How does an antibody grip a surface where greasy side chains lie among charges and exposed loop backbone? It has to cover the former while offering partners to the latter. That is the problem posed by this Roadblock/LAMTOR2 domain-containing protein from Methanomicrobia.

Target sequence: MSEKECNLSLDELLKFDGVMAAGIFSPDGKLVEYKSKTEMPKVMAVMTAKFCGAVNMMFDALASAYTELYKMNWVPQNNWMYSGGDWIVMISGTRGVFVEKSKADIEKILKGLGMC

Starting antibody Fv: VH: QVQLVESGGGVVRPGRSLRLSCAASGFRFFEYNMNWVRQAPGKGLEWVAYIYYSGVRKYYRDSVKGRFTISRDDSKNTLYLQMNSLRTEDTAVYYCARTRNVYSSILIQFQIMDVWGLGTTVTVSS VL: DIVMTQSPLSLSVTPGEPASISCRSSQSLLSPNGNNLLDWYLQKPGHSPQLLIYLASNRASGVPDRFSGSGSGTEYTLKISRVEAEDVGVYYCMQGFRISLTFGQGTKLEIK

Folding the sequences together gives this model.
Amino acid sequence: MSEKECNLSLDELLKFDGVMAAGIFSPDGKLVEYKSKTEMPKVMAVMTAKFCGAVNMMFDALASAYTELYKMNWVPQNNWMYSGGDWIVMISGTRGVFVEKSKADIEKILKGLGMC
Amino acid sequence: QVQLVESGGGVVRPGRSLRLSCAASGFRFFEYNMNWVRQAPGKGLEWVAYIYYSGVRKYYRDSVKGRFTISRDDSKNTLYLQMNSLRTEDTAVYYCARTRNVYSSILIQFQIMDVWGLGTTVTVSS
Amino acid sequence: DIVMTQSPLSLSVTPGEPASISCRSSQSLLSPNGNNLLDWYLQKPGHSPQLLIYLASNRASGVPDRFSGSGSGTEYTLKISRVEAEDVGVYYCMQGFRISLTFGQGTKLEIK
């Protein structure tokens, strides 16, 4: 059993209860790698990666604007989730999972994604 | 093995240019923010520049603004520092540093320079 | 820019004895959420810097428990409970509160 709590592999992320898919995307929203327990069409993984990259870039732009205005070290939001229906997309940085809402252990999954 | 190796240092005259490279290995480079930090001979550490993993956020110390450009090429796992209009006071060992987030809560995050390169020496002299 | 002032700039310690290094900032490094954005680095002779302490009091991975950090606001302290030969080098505090990031002048630790 692994003692590592953060920055888990995609296979290790899939072992969390309710996690149906896990992925890595580039900062500009290109799909780098994904794995799923279910048959997830590649086009859905690609579109999800693009959406996640766009959200991250918006947080980056906001943090940049506030940093320029006040000279404070405003850090873009790195952890976020989008909850719709019975599922959650959970993101830390450029990594994410698709998880069943009723089963999600939010903090544990975010740590596995890279929130150390 | 997480590793950062700088290159591109040398001896140049004032007003000239150099480009430093920092080759990253052992980790997914595109996931990390990066810093350049320098150390003049016999002196302390001095922050130079920062680039976010997206490549959009870039910050510079005031004394290098307009002369230095930080950039990254994620396809080559390489960080760059383009140094133009070099001055004698830019003489230093230049380190690249990998920067990662640390968290006090899900929403509260900070950044630390957790891995440093070996350094490359830039000497600007007449 | 936030000015970081270290004291002392040099110290010589008998092995096994404690050491204490102070760092003062020209303005508070305490964030509204209660975090102190002060890090400590060690540069051993001939080596690049390495992170020791982050957010004033958290030890980085692999750092022995004889190292501890404390402080808040404008005053911070790094303590070594029992100095060992491998602890020689220059210690730097750094603030992460404002851009530009700034370091203290460094404190050189030597063994008597």

Nothing here is measured in a lab: the structures are predicted, and each effect is judged from the modelled interface. Numbering runs sequentially along each chain. Binder residues are marked heavy or light, and all others belong to the target.

## Two arginines

Heavy R28 rests on target I24, and light R98 on K71. Is heavy R28Y + light R98Q expected to keep, gain or lose binding? It is likely to gain, and becomes the current lead. The tyrosine keeps I24 and hydrogen-bonds to E33, while heavy E31 gains a salt bridge to R95. Removing a positive charge beside K71 may also help.

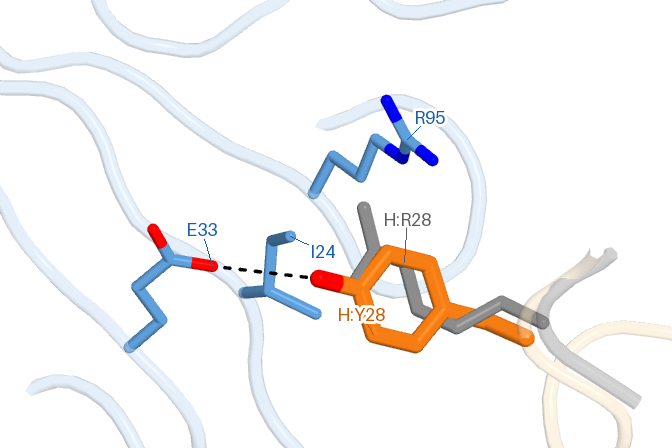
Heavy R28Y, old side chain gray and new orange, with target I24, E33 and R95 in blue. These views use one predicted model apiece and draw its polar contacts as dashes; the text goes by what most predictions agree on, which may be fewer bonds.

## Three aromatic rings

Heavy F30 covers the patch around I24 and V32, heavy Y53 touches P27 and T94, and heavy Y59 grazes S64. Would you estimate that heavy F30Y + Y53L + Y59N improves, impairs or maintains binding? It likely impairs it severely. No reliable pose emerges to show why.

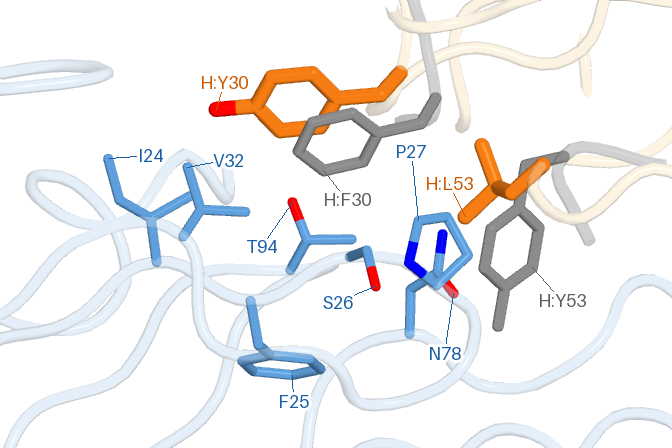
Heavy F30Y + Y53L near target I24, P27 and T94.

## Moving a negative charge

Heavy E31 bonds to T94 and R95, heavy Y103 lies against M115 and C116, and light L37 brushes M72. Should heavy E31M + heavy Y103E + light L37V enhance or reduce affinity? A large reduction is expected. The pose is uncertain, but methionine cannot form the salt bridge, and glutamate seems ill suited to a greasy patch.

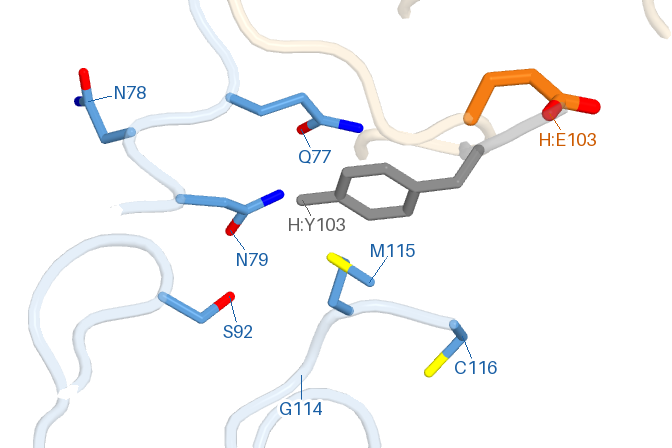
Heavy Y103E near target N78, M115 and C116.

## At the rim

Heavy R100 grazes C116, and light S61 has no steady partner. What happens to binding with heavy R100K + light S61Y? It likely stays about the same, so the current lead stands. Lysine still grazes C116 and tyrosine reaches E3, contacts perhaps too peripheral to matter.

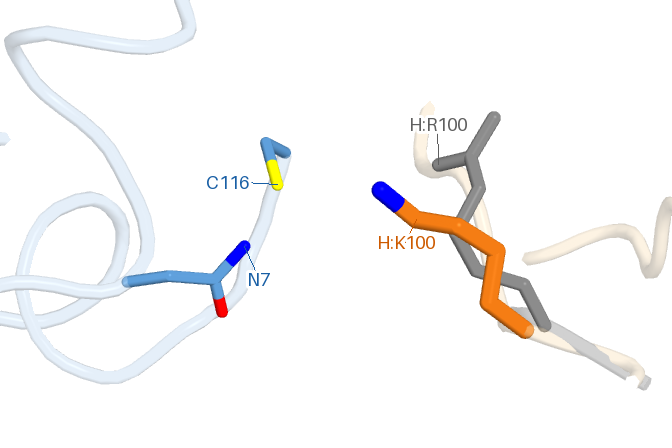
Heavy R100K with target N7 and C116.

## Around target D60

Heavy Y52 leans on D60 and P76, heavy S54 hydrogen-bonds to D60, and heavy Q109 engages V75, P76 and N78. Does heavy Y52G + S54K + Q109L improve or impair binding? It likely impairs it. Lysine turns to P27 and D28, leucine stays on V75, and glycine holds nothing. Losing both contacts with D60 is a plausible cost.

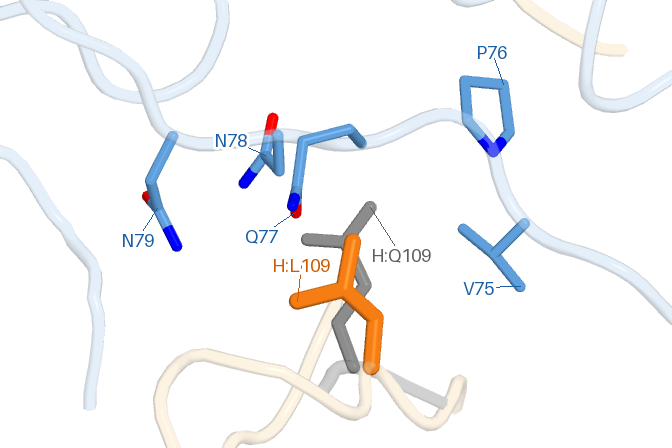
Heavy Q109L beside target V75, Q77 and N78.

## The light loops

Light F97 touches M72 and pairs backbones with N73, while light L30 and light N33 lack steady contacts. Is light L30Q + N33G + F97Y affinity-enhancing or affinity-reducing? It is expected to be neither, and is set aside. The tyrosine only brushes N73, and the other two positions remain unengaged.

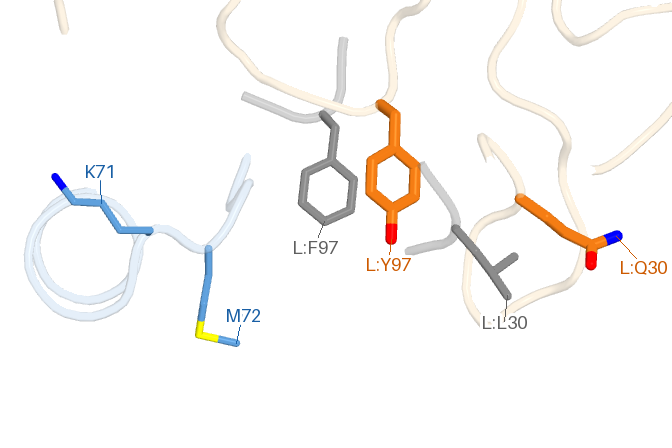
Light F97Y + L30Q with target K71 and M72.

## Two tyrosines and an isoleucine

Heavy E31 pairs with R95, heavy Q111 touches V75, and light I99 meets T67 and N73. Will heavy E31Y + heavy Q111I + light I99Y keep, gain or lose binding? It is likely to lose a great deal. No dependable pose results, though the missing salt bridge is again a suspect.

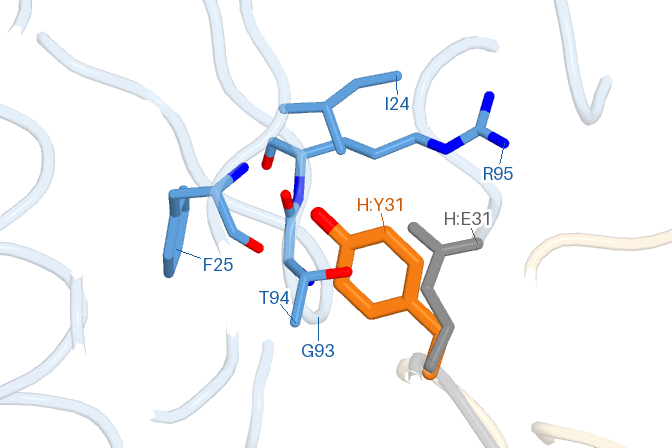
Heavy E31Y, laid onto the earlier design's pose, near target T94 and R95.

## One larger, one smaller

Light S61 is unengaged, and light I99 sits against T67 and N73. What is your estimate for light S61Y + I99A? It likely maintains binding, and the current lead stays. Tyrosine meets E3 while alanine merely skims its neighbours, suggesting that the isoleucine's bulk is dispensable.

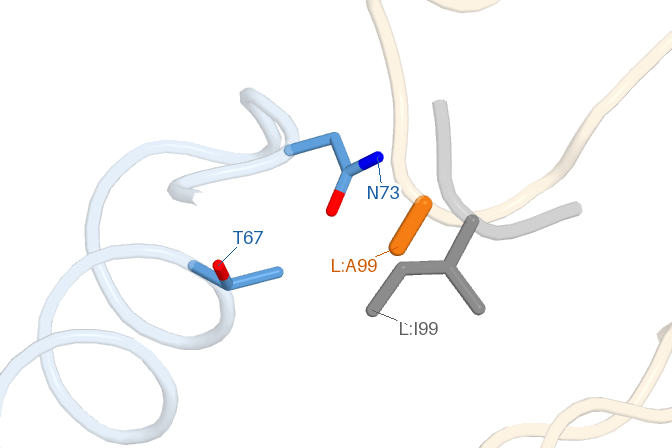
Light I99A beside target T67 and N73.

## Around target T94

Heavy E31 and heavy Y53 both contact T94, and light G96 grazes N73. Should heavy E31I + heavy Y53F + light G96M raise or lower affinity? It is expected to lower it sharply. The complex cannot be placed reliably, but once more the acid facing R95 is gone.

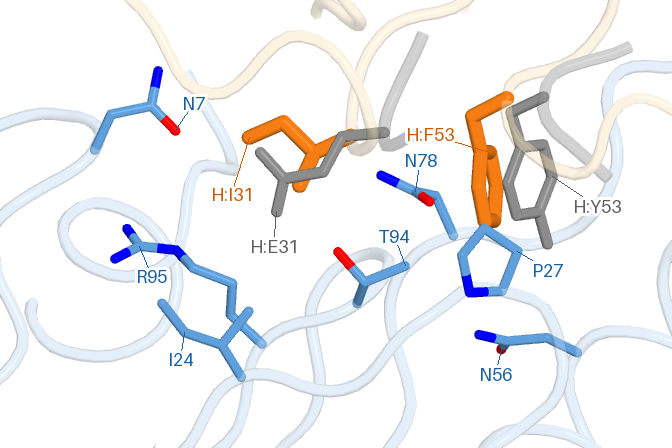
Heavy Y53F + E31I near target P27, T94 and R95.

## Resizing the side chains

Heavy Y53 touches P27 and T94, heavy Y103 covers M115 and C116, and heavy L107 skims Q77. Does heavy Y53W + Y103L + L107S gain or lose binding? A large loss is likely, with no trustworthy pose. Both replacements of heavy Y103 accompany steep declines, hinting that its ring matters.

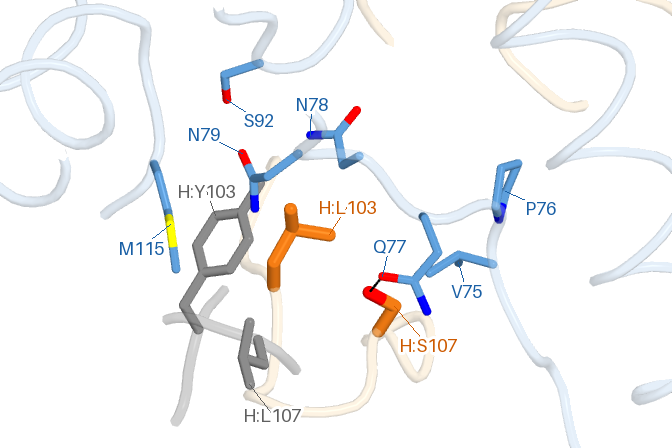
Heavy Y103L + L107S near target Q77, N78 and M115.

## Along CDR-H3

Heavy L107 skims Q77, and heavy Q109 and heavy Q111 touch V75, the former also bonding to P76 and N78. Would heavy L107F + Q109V + Q111E improve, impair or maintain binding? It likely improves it, and becomes the current lead. Valine settles on Q77, phenylalanine only grazes it, and glutamate has no steady partner. With hydrogen bonds lost, the contacts do not explain the gain.

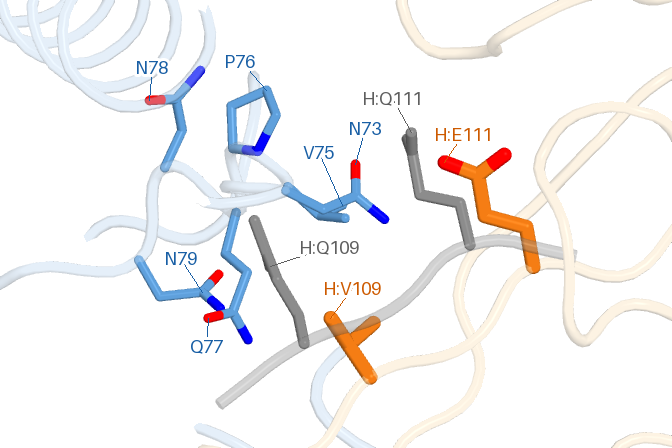
Heavy Q109V + Q111E beside target V75, P76 and Q77.

## A ring, a hydroxyl and a branch

Heavy Y52 touches P76, heavy Y53 now hydrogen-bonds to N78, and heavy I106 rests on M115. Is heavy Y52T + Y53F + I106N affinity-enhancing or affinity-reducing? It is expected to be strongly reducing. Phenylalanine still packs but cannot make that bond, and threonine and asparagine both disengage, so lost nonpolar contact may contribute.

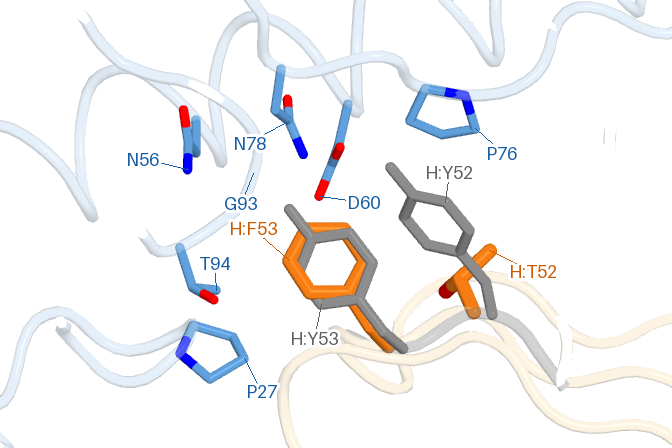
Heavy Y53F + Y52T near target P27, P76 and N78.

## Polar groups on both chains

Heavy Y53 contacts P27, N78 and T94, while light S61 and light G96 hold nothing steadily. Will heavy Y53N + light S61Y + light G96S keep, gain or lose binding? It is likely to gain, and all three edits carry forward. Asparagine retains P27, and the light edits make only glancing contacts. Heavy Y103 now bonds to N78, and the backbone of heavy I106 to N79, perhaps because the smaller residue lets CDR-H3 settle.

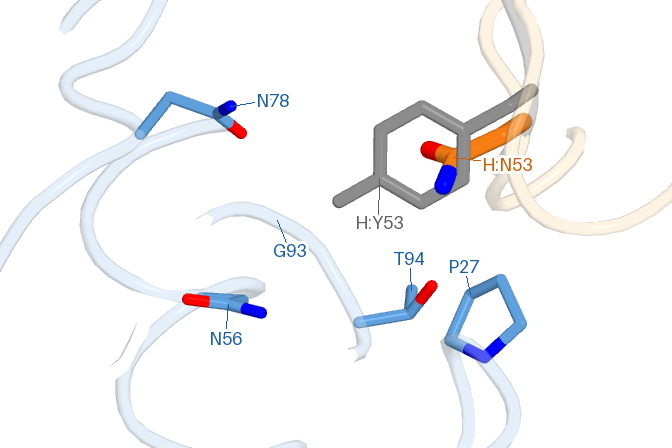
Heavy Y53N near target P27, N78 and T94.

## Two leucines

Heavy E31 bonds to T94 and R95, whereas heavy V102 just reaches C116. How would you expect heavy E31L + V102L to affect binding? It likely impairs it badly, leaving no reliable pose. Every mutant replacing heavy E31 falls this way, which implicates the salt bridge, although none changes that position alone.

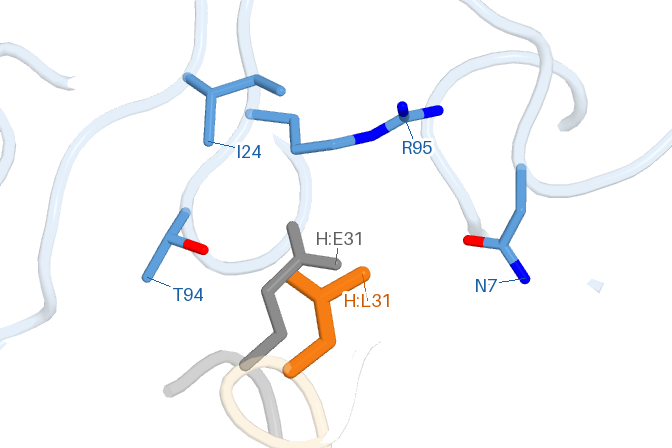
Heavy E31L near target T94 and R95.

## Two glancing contacts

Heavy Y59 brushes S64 and T67, and heavy V102 brushes C116. Should heavy Y59L + V102Y enhance or reduce affinity? A reduction is expected. Leucine loses touch and tyrosine still only grazes C116. The newly gained bonds from heavy Y103 and heavy I106 shift or vanish, which may be the cost.

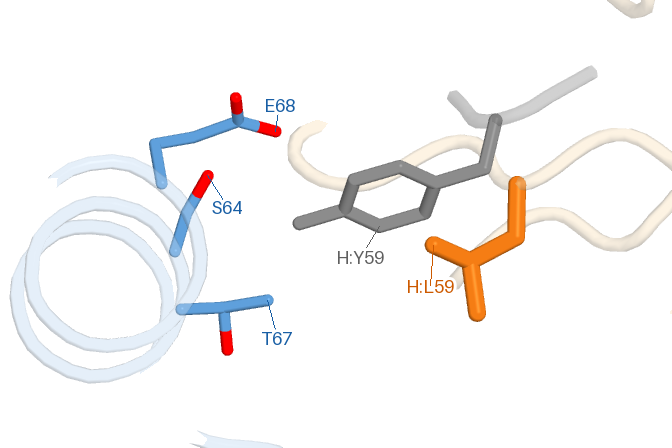
Heavy Y59L beside target S64, T67 and E68.

## Aromatics on both chains

Heavy Y52 lies on D60 and P76, light Y61 skims the target's N-terminus, and light F97 contacts M72 and N73. Does heavy Y52D + light Y61V + light F97W keep, gain or lose binding? It is likely to lose. Aspartate sits close to D60 and probably repels it, valine disengages, and tryptophan keeps the N73 bond but gives up M72.

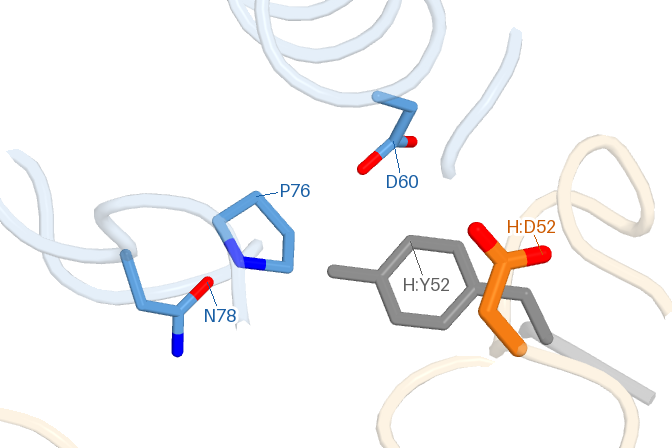
Heavy Y52D with target D60, P76 and N78.

## CDR-H2 and CDR-L3

Heavy V56 grazes D60, light F97 holds M72 and N73, and light I99 touches N73. Would heavy V56F + light F97Y + light I99A improve, impair or maintain binding? It likely improves it, and becomes the current lead. Phenylalanine reaches M57, tyrosine preserves the old contacts, and alanine skims T67 and N73. Both light edits appeared earlier in neutral mutants, so the ring on M57 is a plausible, though unisolated, cause.

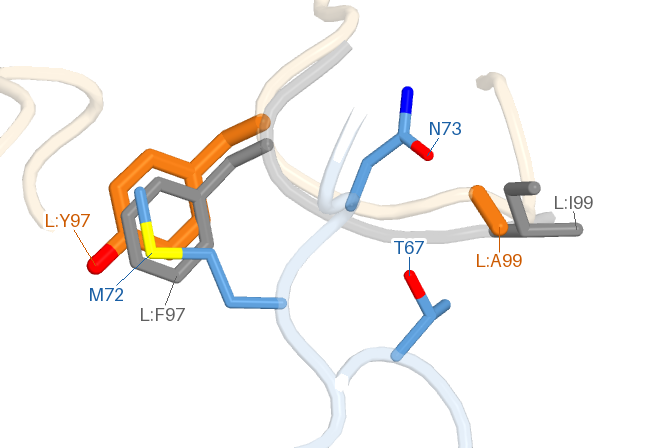
Light F97Y + I99A beside target T67, M72 and N73.

## What the target wants

That mutant is the best overall, with a predicted interface that is confident and far better than the starting one.

Its sequence: VH: QVQLVESGGGVVRPGRSLRLSCAASGFYFFEYNMNWVRQAPGKGLEWVAYIYNSGFRKYYRDSVKGRFTISRDDSKNTLYLQMNSLRTEDTAVYYCARTRNVYSSIFIVFEIMDVWGLGTTVTVSS VL: DIVMTQSPLSLSVTPGEPASISCRSSQSLLSPNGNNLLDWYLQKPGHSPQLLIYLASNRAYGVPDRFSGSGSGTEYTLKISRVEAEDVGVYYCMQSYQASLTFGQGTKLEIK

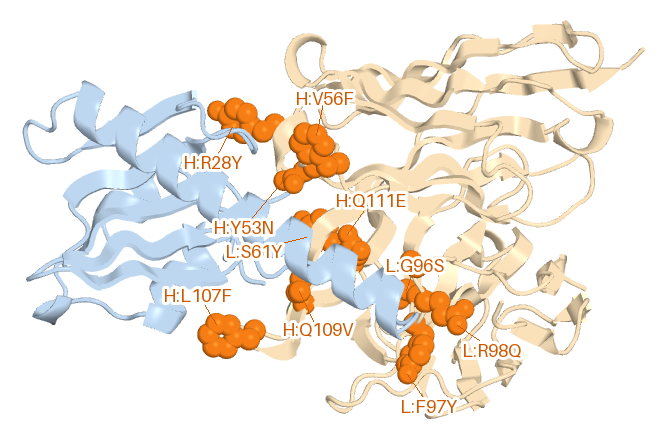
The whole final complex, target pale blue and binder pale orange, with side chains that differ from the start as orange spheres.

Because edits always come in groups, each position's role is an inference. The predictions most consistently favor glutamate at heavy 31, facing target R95. They also favor rings on nonpolar surfaces: heavy Y28 and heavy F30 on I24, heavy Y52 on P76, heavy F56 on M57, light Y97 on M72, and heavy Y103, alongside aliphatic heavy I106, on M115. Heavy S54 and heavy R57 supply hydrogen bonds around D60 and T67, while compact residues suit heavy 53, heavy 109 and light 99.

The predictions disfavor removing the acid opposite R95, placing an acid beside D60, and trading the packing on P76 or M115 for small or charged side chains.